Target, the preprotein translocase subunit SecB from Streptococcus: MDKPVISLEKYEVDKINFSRTLTNEDKENGEAFDVSFSGGLTEDEKNGKVTISVTCIDKETFRKATVTVSGYFLINDTENIKEFLIVNGSAIIFPYVRSILSMVTSFDSETALLIPTVNILDIMKDKSEPK

Starting binder, a nanobody of 122 residues: QVQLQESGGGLVQAGGSLRLSCAASGTDIGYNNMGWYRQAPGKERELVAGIRLGSKANYADSVKGRFTISRDNAKNTVYLQMNSLKPEDTAVYYCAVSKLRISLNGKQKYYWGQGTQVTVSS

Backbone model:
Amino acid sequence: MDKPVISLEKYEVDKINFSRTLTNEDKENGEAFDVSFSGGLTEDEKNGKVTISVTCIDKETFRKATVTVSGYFLINDTENIKEFLIVNGSAIIFPYVRSILSMVTSFDSETALLIPTVNILDIMKDKSEPK
Amino acid sequence: QVQLQESGGGLVQAGGSLRLSCAASGTDIGYNNMGWYRQAPGKERELVAGIRLGSKANYADSVKGRFTISRDNAKNTVYLQMNSLKPEDTAVYYCAVSKLRISLNGKQKYYWGQGTQVTVSS
């Protein structure tokens, strides 16, 4: 049985923000769904961190929600450690981000916002590049 | 803030070689998609070579087999090795970074360097 290359040691919710106040920028240029990903490693490369931040804007109900979660991973030796960490680490912690966002947007009488299913491997593809 | 600095351009005879460098600051290139683009006078900017997470490279058909993109994560630098240069490779070459994002309606956001001129004489 192969050893896992990364294993989740813990995760932390860094930010939950919910507002019914949209800025003019939100109204004009805001994305209904926008997810960003980042990673980090300790100097000895034995521990890694993956952070996912989701922002959702529902213009019909004037709701803006932001959820940021960081996962902390123990790393075994591997090639392309940064790629492995960000792709696999994001896939491990994304369900928490999705669940928290749904929960945060379900506290009032409005319909909860649900992040569409995303394939994390899509961050590896150039599908949306202009050329 | 993200900043990209290209270097290594210049004048070279057809059949020659150049290596372009792009030093990045304000972001870790190991967690981003990087690319080299070029723009000849009167033409639209076009992708020449891209390198993504996992060091997967892709190339425009016109440069396959002649150009090689690579990166050195320790130096936070991306390279474009250009061999067998042709006059039609003459252009300003730009380094670009695209951060990892998924958006339903948004386009990828690119950060660009200032460009470096490559001129290939016949």

The site takes in the target's strand residues Phe33 to Phe37 and Gly39 to Leu41, helical stretches at Lys82 to Asn88 and Ile123 to Lys125, and nearby loops. All structures and binding outcomes here are computational estimates, and none has been measured.

Each step alters the template, meaning the best design so far. Numbering is sequential along each chain rather than by an antibody scheme, and CDR1, CDR2 and CDR3 are the nanobody's binding loops.

## Step 1: position 105

The starting design has no reliable pose, so Asn105 in CDR3 has no known partner. Can leucine in place of Asn105 be regarded as beneficial for engaging the target?

Result: No, it is predicted to be inconsequential. The pose stays uncertain, leaving no contacts to interpret, and the template stands.

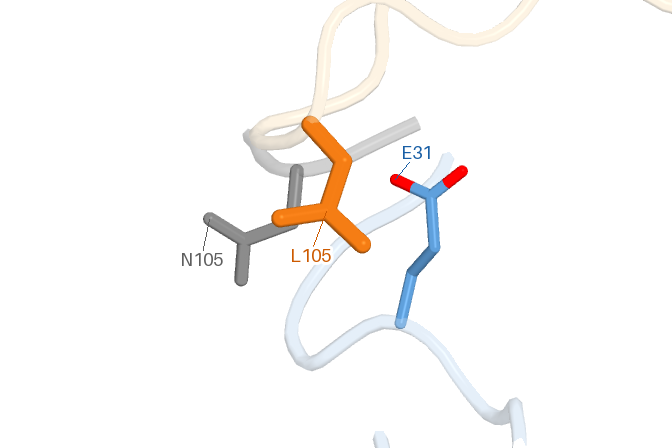
Leucine in place of Asn105 near the target's Glu31, with the old side chain gray, the new one orange and target residues blue. The close-ups each come from a single predicted structure, whose polar contacts are dashed; the text counts only contacts that most of the models share.

## Step 2: position 54

Gly54 in CDR2 likewise has no assignable contacts. With leucine in place of Gly54, does the variant bind more tightly than the template?

Result: Yes, far more tightly in the prediction, and it becomes the template. A credible pose emerges, with Leu54 lying against the target's Glu83, Phe84 and Val87 and hydrogen-bonding through its backbone to Glu83. Leucine probably supplies a nonpolar anchor on this helix that glycine cannot.

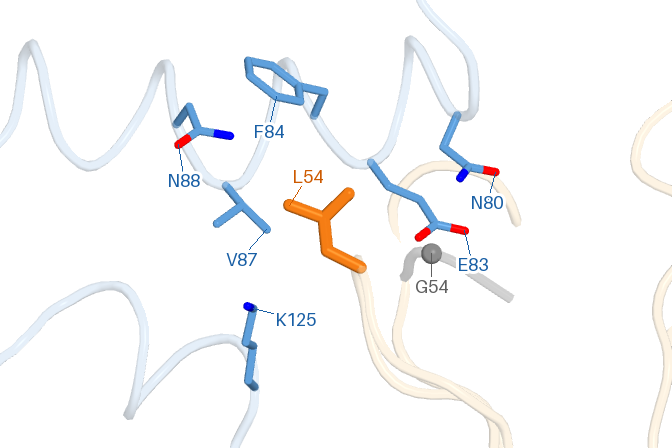
Leucine in place of Gly54, with the target's Glu83, Phe84 and Val87.

## Step 3: positions 32, 100 and 102

The binder's Asn32 has no stable partner. Leu100 pairs backbones with the target's Phe37 and touches Phe37 and Ile86; Ile102 pairs with Val35 and touches Phe37 and Ile123. With arginine in place of Asn32, glycine in place of Leu100 and valine in place of Ile102, would binding suffer?

Result: No, predicted binding improves, and all three carry forward. Arg32 grazes Phe37, Gly100 keeps only the backbone bond, and Val102 retains isoleucine's contacts, while the binder's Arg101 stops resting against Asp34. Smaller side chains may let CDR3 settle along the target's strand, but no single substitution can be credited.

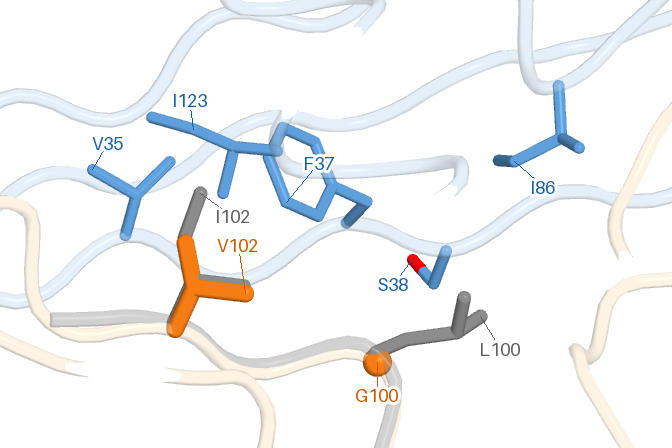
Valine in place of Ile102 and glycine in place of Leu100, with the target's Val35, Phe37, Ile86 and Ile123.

## Step 4: positions 33, 52 and 54

The binder's Asn33 hydrogen-bonds to the target's Met124 backbone, Arg52 lies along Lys125 to Lys127, and Leu54 touches its helix patch and Lys125. Would a variant with glycine in place of Asn33, tyrosine in place of Arg52 and phenylalanine in place of Leu54 be preferred?

Result: No, the template is predicted to bind far better. Gly33 loses steady contact, Tyr52 reaches only Asp126, and Phe54 stays on the helix without the Glu83 hydrogen bond or Lys125 contact. The binder's Tyr31 also loses its bond to Gly40. These scattered losses plausibly add up.

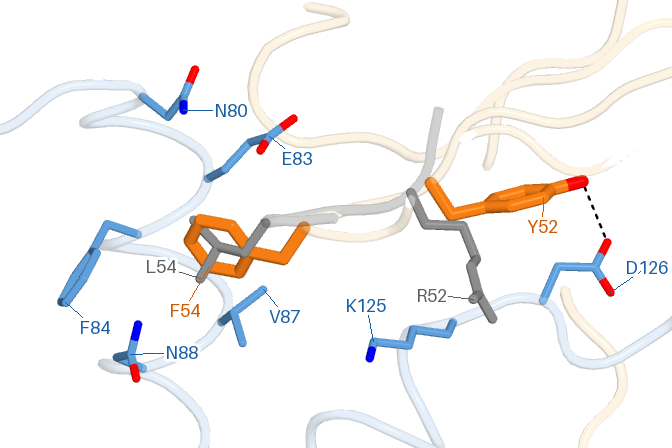
Phenylalanine in place of Leu54 and tyrosine in place of Arg52, with the target's Glu83, Phe84, Val87, Lys125 and Asp126.

## Step 5: position 33

The binder's Asn33 bonds to the target's Met124 backbone. True or false: with tyrosine in place of Asn33, the binder no longer binds as well as the template.

Result: True, predicted binding is far weaker, and the template stays. Yet Tyr33 touches and hydrogen-bonds to the backbone from Met124 to Asp126, and the binder's Tyr110 gains a bond to Asp126. Leu54 loses its bond to Glu83, hinting that the bulky ring shifts the binder. Extra contacts need not mean a better fit.

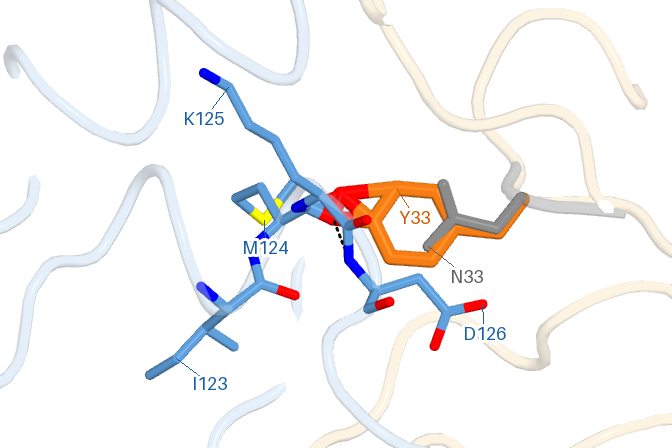
Tyrosine in place of Asn33, with the target's Ile123 to Asp126.

## Step 6: positions 28, 101 and 108

The binder's Asp28 and Arg101 form salt bridges with the target's Lys82 and Asp34, respectively. Arg101 also touches Ser36, and Gln108 hydrogen-bonds to Ile123, Met124 and Asp126. Are tryptophan in place of Asp28, lysine in place of Arg101 and phenylalanine in place of Gln108 beneficial together?

Result: No, they are predicted to be highly detrimental and are dropped. No dependable pose remains. Trading polar partners for aromatic rings may be costly, though the blame cannot be divided.

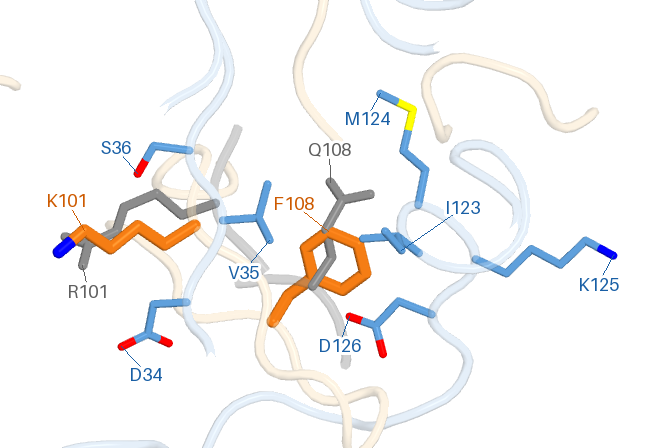
Phenylalanine in place of Gln108 and lysine in place of Arg101, with the target's Asp34, Ser36, Ile123, Met124 and Asp126.

## Step 7: position 31

Tyr31 in CDR1 rests against the target's Gly39, Gly40, Lys82 and Ile86 and hydrogen-bonds to the Gly40 and Leu41 backbone. Does phenylalanine in place of Tyr31 give tighter binding?

Result: No, modelled binding is about as tight, so tyrosine stays. Phe31 keeps the packing without the hydrogen bonds, suggesting that the ring matters more than the hydroxyl. Elsewhere, the binder's Tyr110 gains a bond to Asp126, and Lys109 loses its salt bridge to the target's Glu31.

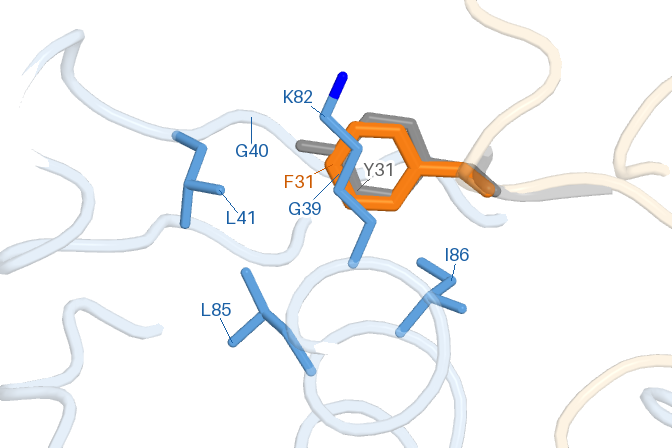
Phenylalanine in place of Tyr31, with the target's Gly39 to Leu41, Lys82 and Ile86.

## Step 8: positions 31, 54 and 102

The binder's Tyr31 sits by the target's Gly40, Leu54 covers Glu83, Phe84 and Val87, and Val102 touches Phe37 and Ile123. With phenylalanine in place of Tyr31, glycine in place of Leu54 and isoleucine in place of Val102, would binding suffer?

Result: Yes, predicted binding suffers greatly, and the template holds. Phe31 behaves as before, Gly54 keeps only its backbone bond, and Ile102 loses Phe37. Given steps 2 and 7, removing leucine is the likeliest cause, although isoleucine may contribute.

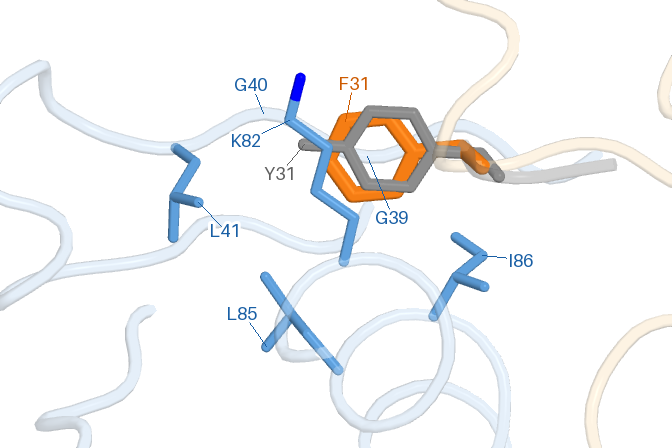
Phenylalanine in place of Tyr31, with the target's Gly39, Gly40, Lys82 and Ile86.

## Step 9: positions 53, 101 and 104

The binder's Leu53 contacts the target's Glu83, Ile86 and Val87, and Arg101 bridges to Asp34. Leu104 pairs backbones with Phe33 and touches Phe33, Val35 and Ile115. Would proline in place of Leu53, methionine in place of Arg101 and phenylalanine in place of Leu104 be preferred?

Result: No, the template's computed binding is far better. The variant cannot be placed with confidence. Proline restricts the backbone, methionine removes a charge and phenylalanine adds bulk; any could be responsible.

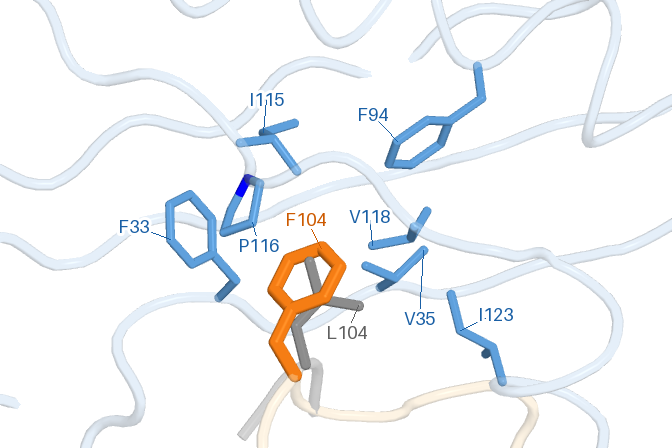
Phenylalanine in place of Leu104, with the target's Phe33, Val35, Ile115 and Ile123.

## Step 10: position 31

The binder's Tyr31 spans the target's Gly39, Gly40, Lys82 and Ile86. True or false: threonine in place of Tyr31 weakens binding.

Result: True, the predicted loss is large, and tyrosine remains. The pose becomes uncertain. Threonine has a hydroxyl but is probably too short to cover this surface.

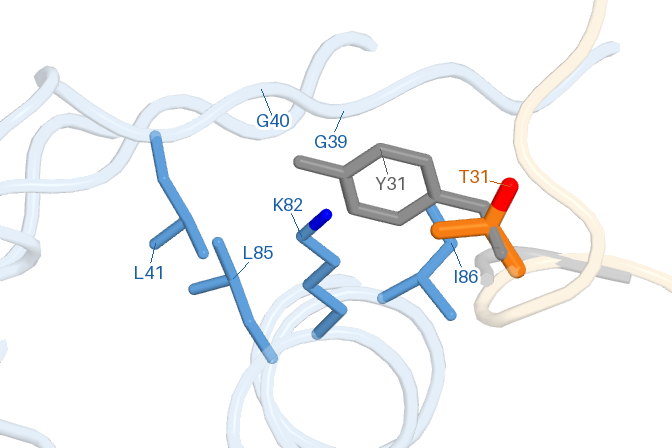
Threonine in place of Tyr31, with the target's Gly39 to Leu41, Lys82 and Ile86.

## Step 11: position 31

The binder's Tyr31 lays its ring over the target's Gly39 and Gly40. Can alanine in place of Tyr31 be considered beneficial?

Result: No, it is predicted to be very detrimental and is set aside. Again no trustworthy pose appears. Glycines leave the strand's backbone exposed to a flat ring, and a methyl group presumably leaves that space empty.

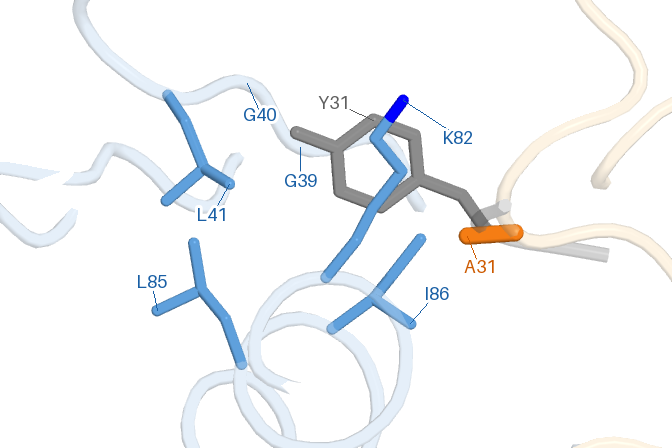
Alanine in place of Tyr31, with the target's Gly39, Gly40, Lys82 and Ile86.

## Step 12: position 31

The binder's Tyr31 also leans on the target's Lys82 and Ile86. With histidine in place of Tyr31, is binding tighter?

Result: No, it is expected to be far weaker, with no settled pose, and the template is unchanged. Histidine is aromatic but smaller and more polar than phenylalanine, so the position seems to need a large, mostly nonpolar ring.

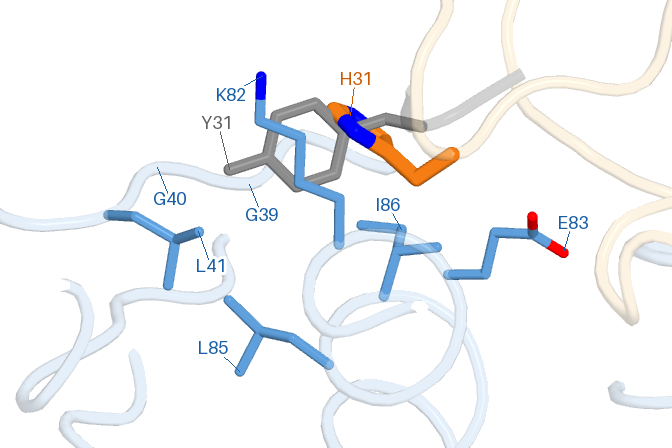
Histidine in place of Tyr31, laid onto the earlier design's pose, with the target's Gly39 to Leu41, Lys82 and Ile86.

## Step 13: position 32

The binder's Arg32 only brushes the target's Phe37. With tyrosine in place of Arg32, would binding suffer?

Result: No, predicted binding holds steady, and arginine is kept. Tyr32 makes fuller contact with Phe37 to no evident benefit, suggesting a peripheral position.

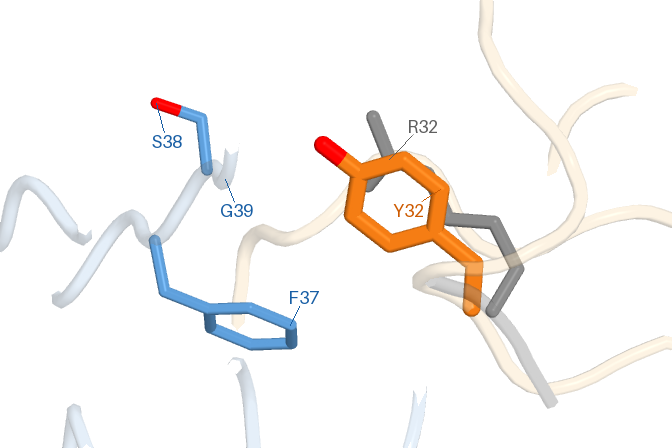
Tyrosine in place of Arg32, with the target's Phe37, Ser38 and Gly39.

## Step 14: position 33

The binder's Asn33 holds the target's Met124 backbone by a hydrogen bond. Would proline in place of Asn33 be preferred?

Result: No, the template binds far better in the model. Pro33 cannot donate a hydrogen bond and merely skims Met124 and Ser128. The binder's Leu53 trades Ile86 for Met124, and Gln108 loses its bond to Ile123. Together with step 5, this suggests a need for a compact polar side chain.

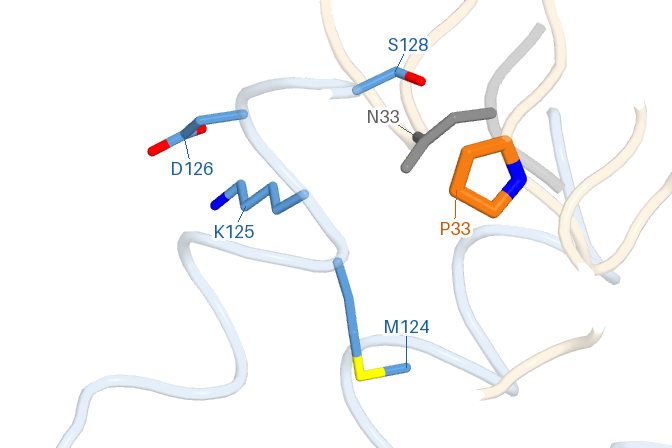
Proline in place of Asn33, with the target's Met124 to Asp126 and Ser128.

## Step 15: position 109

Lys109 in CDR3 forms a salt bridge with the target's Glu31. True or false: with tyrosine in place of Lys109, the binder no longer binds as well.

Result: False, predicted binding is better, and this becomes the template. Tyr109 hydrogen-bonds to the target's Asp34. The binder's Arg101 shifts its packing from Ser36 to Asp34, Leu104 reaches Ile123, and Tyr110 bonds to Asp126, while Gln108 releases Ile123 and Met124. The gain may come from CDR3 resettling as a whole.

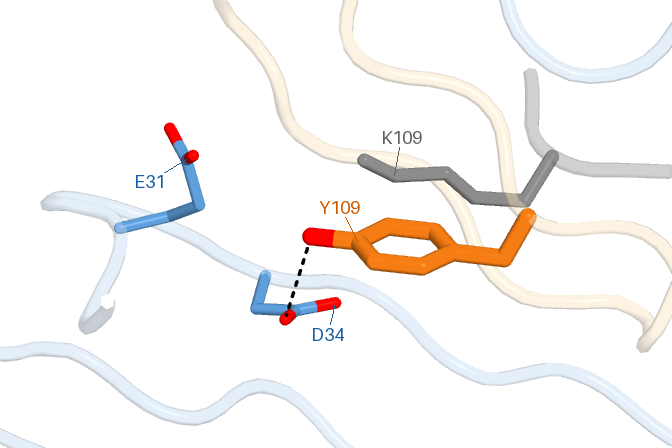
Tyrosine in place of Lys109, with the target's Glu31 and Asp34.

## Step 16: positions 31, 33 and 105

The binder's Tyr31 holds its site by the target's Gly40 and Ile86, Asn33 bonds to Met124 and touches Lys125, and Asn105 bonds to Glu31. Are phenylalanine in place of Tyr31, tyrosine in place of Asn33 and serine in place of Asn105 beneficial together?

Result: No, they are predicted to be detrimental and are not kept. Phe31 loses its hydrogen bonds and Ile86, Tyr33 lies along Met124 to Asp126 without bonding, and Ser105 preserves the Glu31 bond. The binder's Arg52 loses its bond to Asp126, despite new packing elsewhere. Step 5 makes Tyr33 the main suspect.

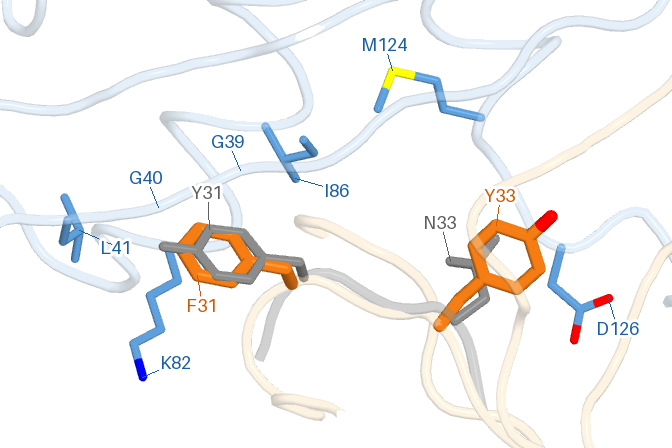
Phenylalanine in place of Tyr31 and tyrosine in place of Asn33, with the target's Gly40, Lys82, Ile86, Met124 and Asp126.

## Step 17: position 104

The binder's Leu104 pairs backbones with the target's Phe33 and nestles among Phe33, Val35 and Ile123. Does asparagine in place of Leu104 give tighter binding?

Result: No, predicted binding is less tight, and leucine stays. Asn104 keeps the pairing and touches Ala32 and Phe33 but leaves Val35 and Ile123. The binder's Arg52 and Tyr109 lose hydrogen bonds, although Gln108 gains others. A polar amide probably suits this greasy patch poorly.

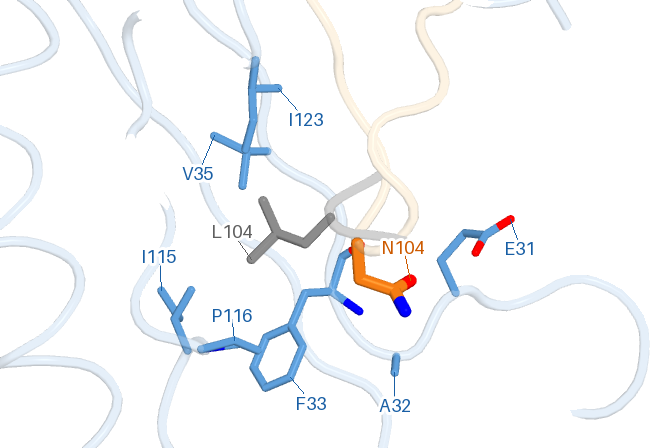
Asparagine in place of Leu104, with the target's Ala32, Phe33, Val35 and Ile123.

## What the target wants

The best design comes from step 15: QVQLQESGGGLVQAGGSLRLSCAASGTDIGYRNMGWYRQAPGKERELVAGIRLLSKANYADSVKGRFTISRDNAKNTVYLQMNSLKPEDTAVYYCAVSKGRVSLNGKQYYYWGQGTQVTVSS

It differs from the start by Arg32, Leu54, Gly100, Val102 and Tyr109, and is predicted to bind far better, with a confidently modelled interface.

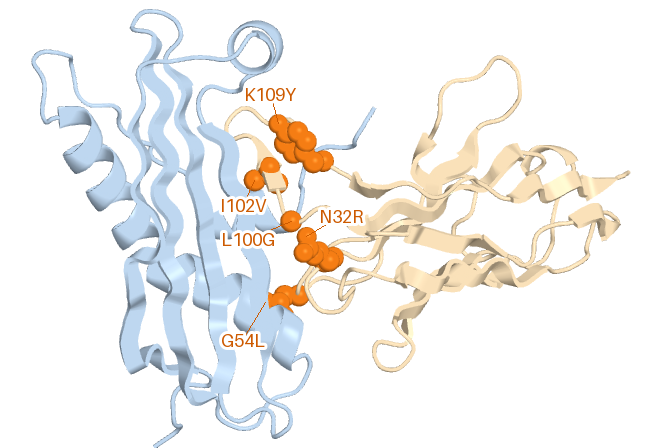
The final complex, with the target pale blue, the binder pale orange and side chains that differ from the start as orange spheres.

The predictions favor a CDR3 whose Gly100, Val102 and Leu104 pair backbones with the target's Phe37, Val35 and Phe33, with a nonpolar side chain at 104. On the target's helix around Val87 they favor leucine at binder position 54, beside Leu53. Binder position 31 calls for tyrosine or phenylalanine, position 33 for asparagine facing the target's Met124 backbone, and position 109 for tyrosine over lysine.

Salt bridges from the binder's Asp28, Arg101 and framework Arg71 to the target's Lys82, Asp34 and Glu83 complete the modelled interface, though none is tested alone. Binder position 32 accepts arginine or tyrosine. The predictions argue against small or polar replacements at 31, tyrosine or proline at 33, glycine at 54 and asparagine at 104.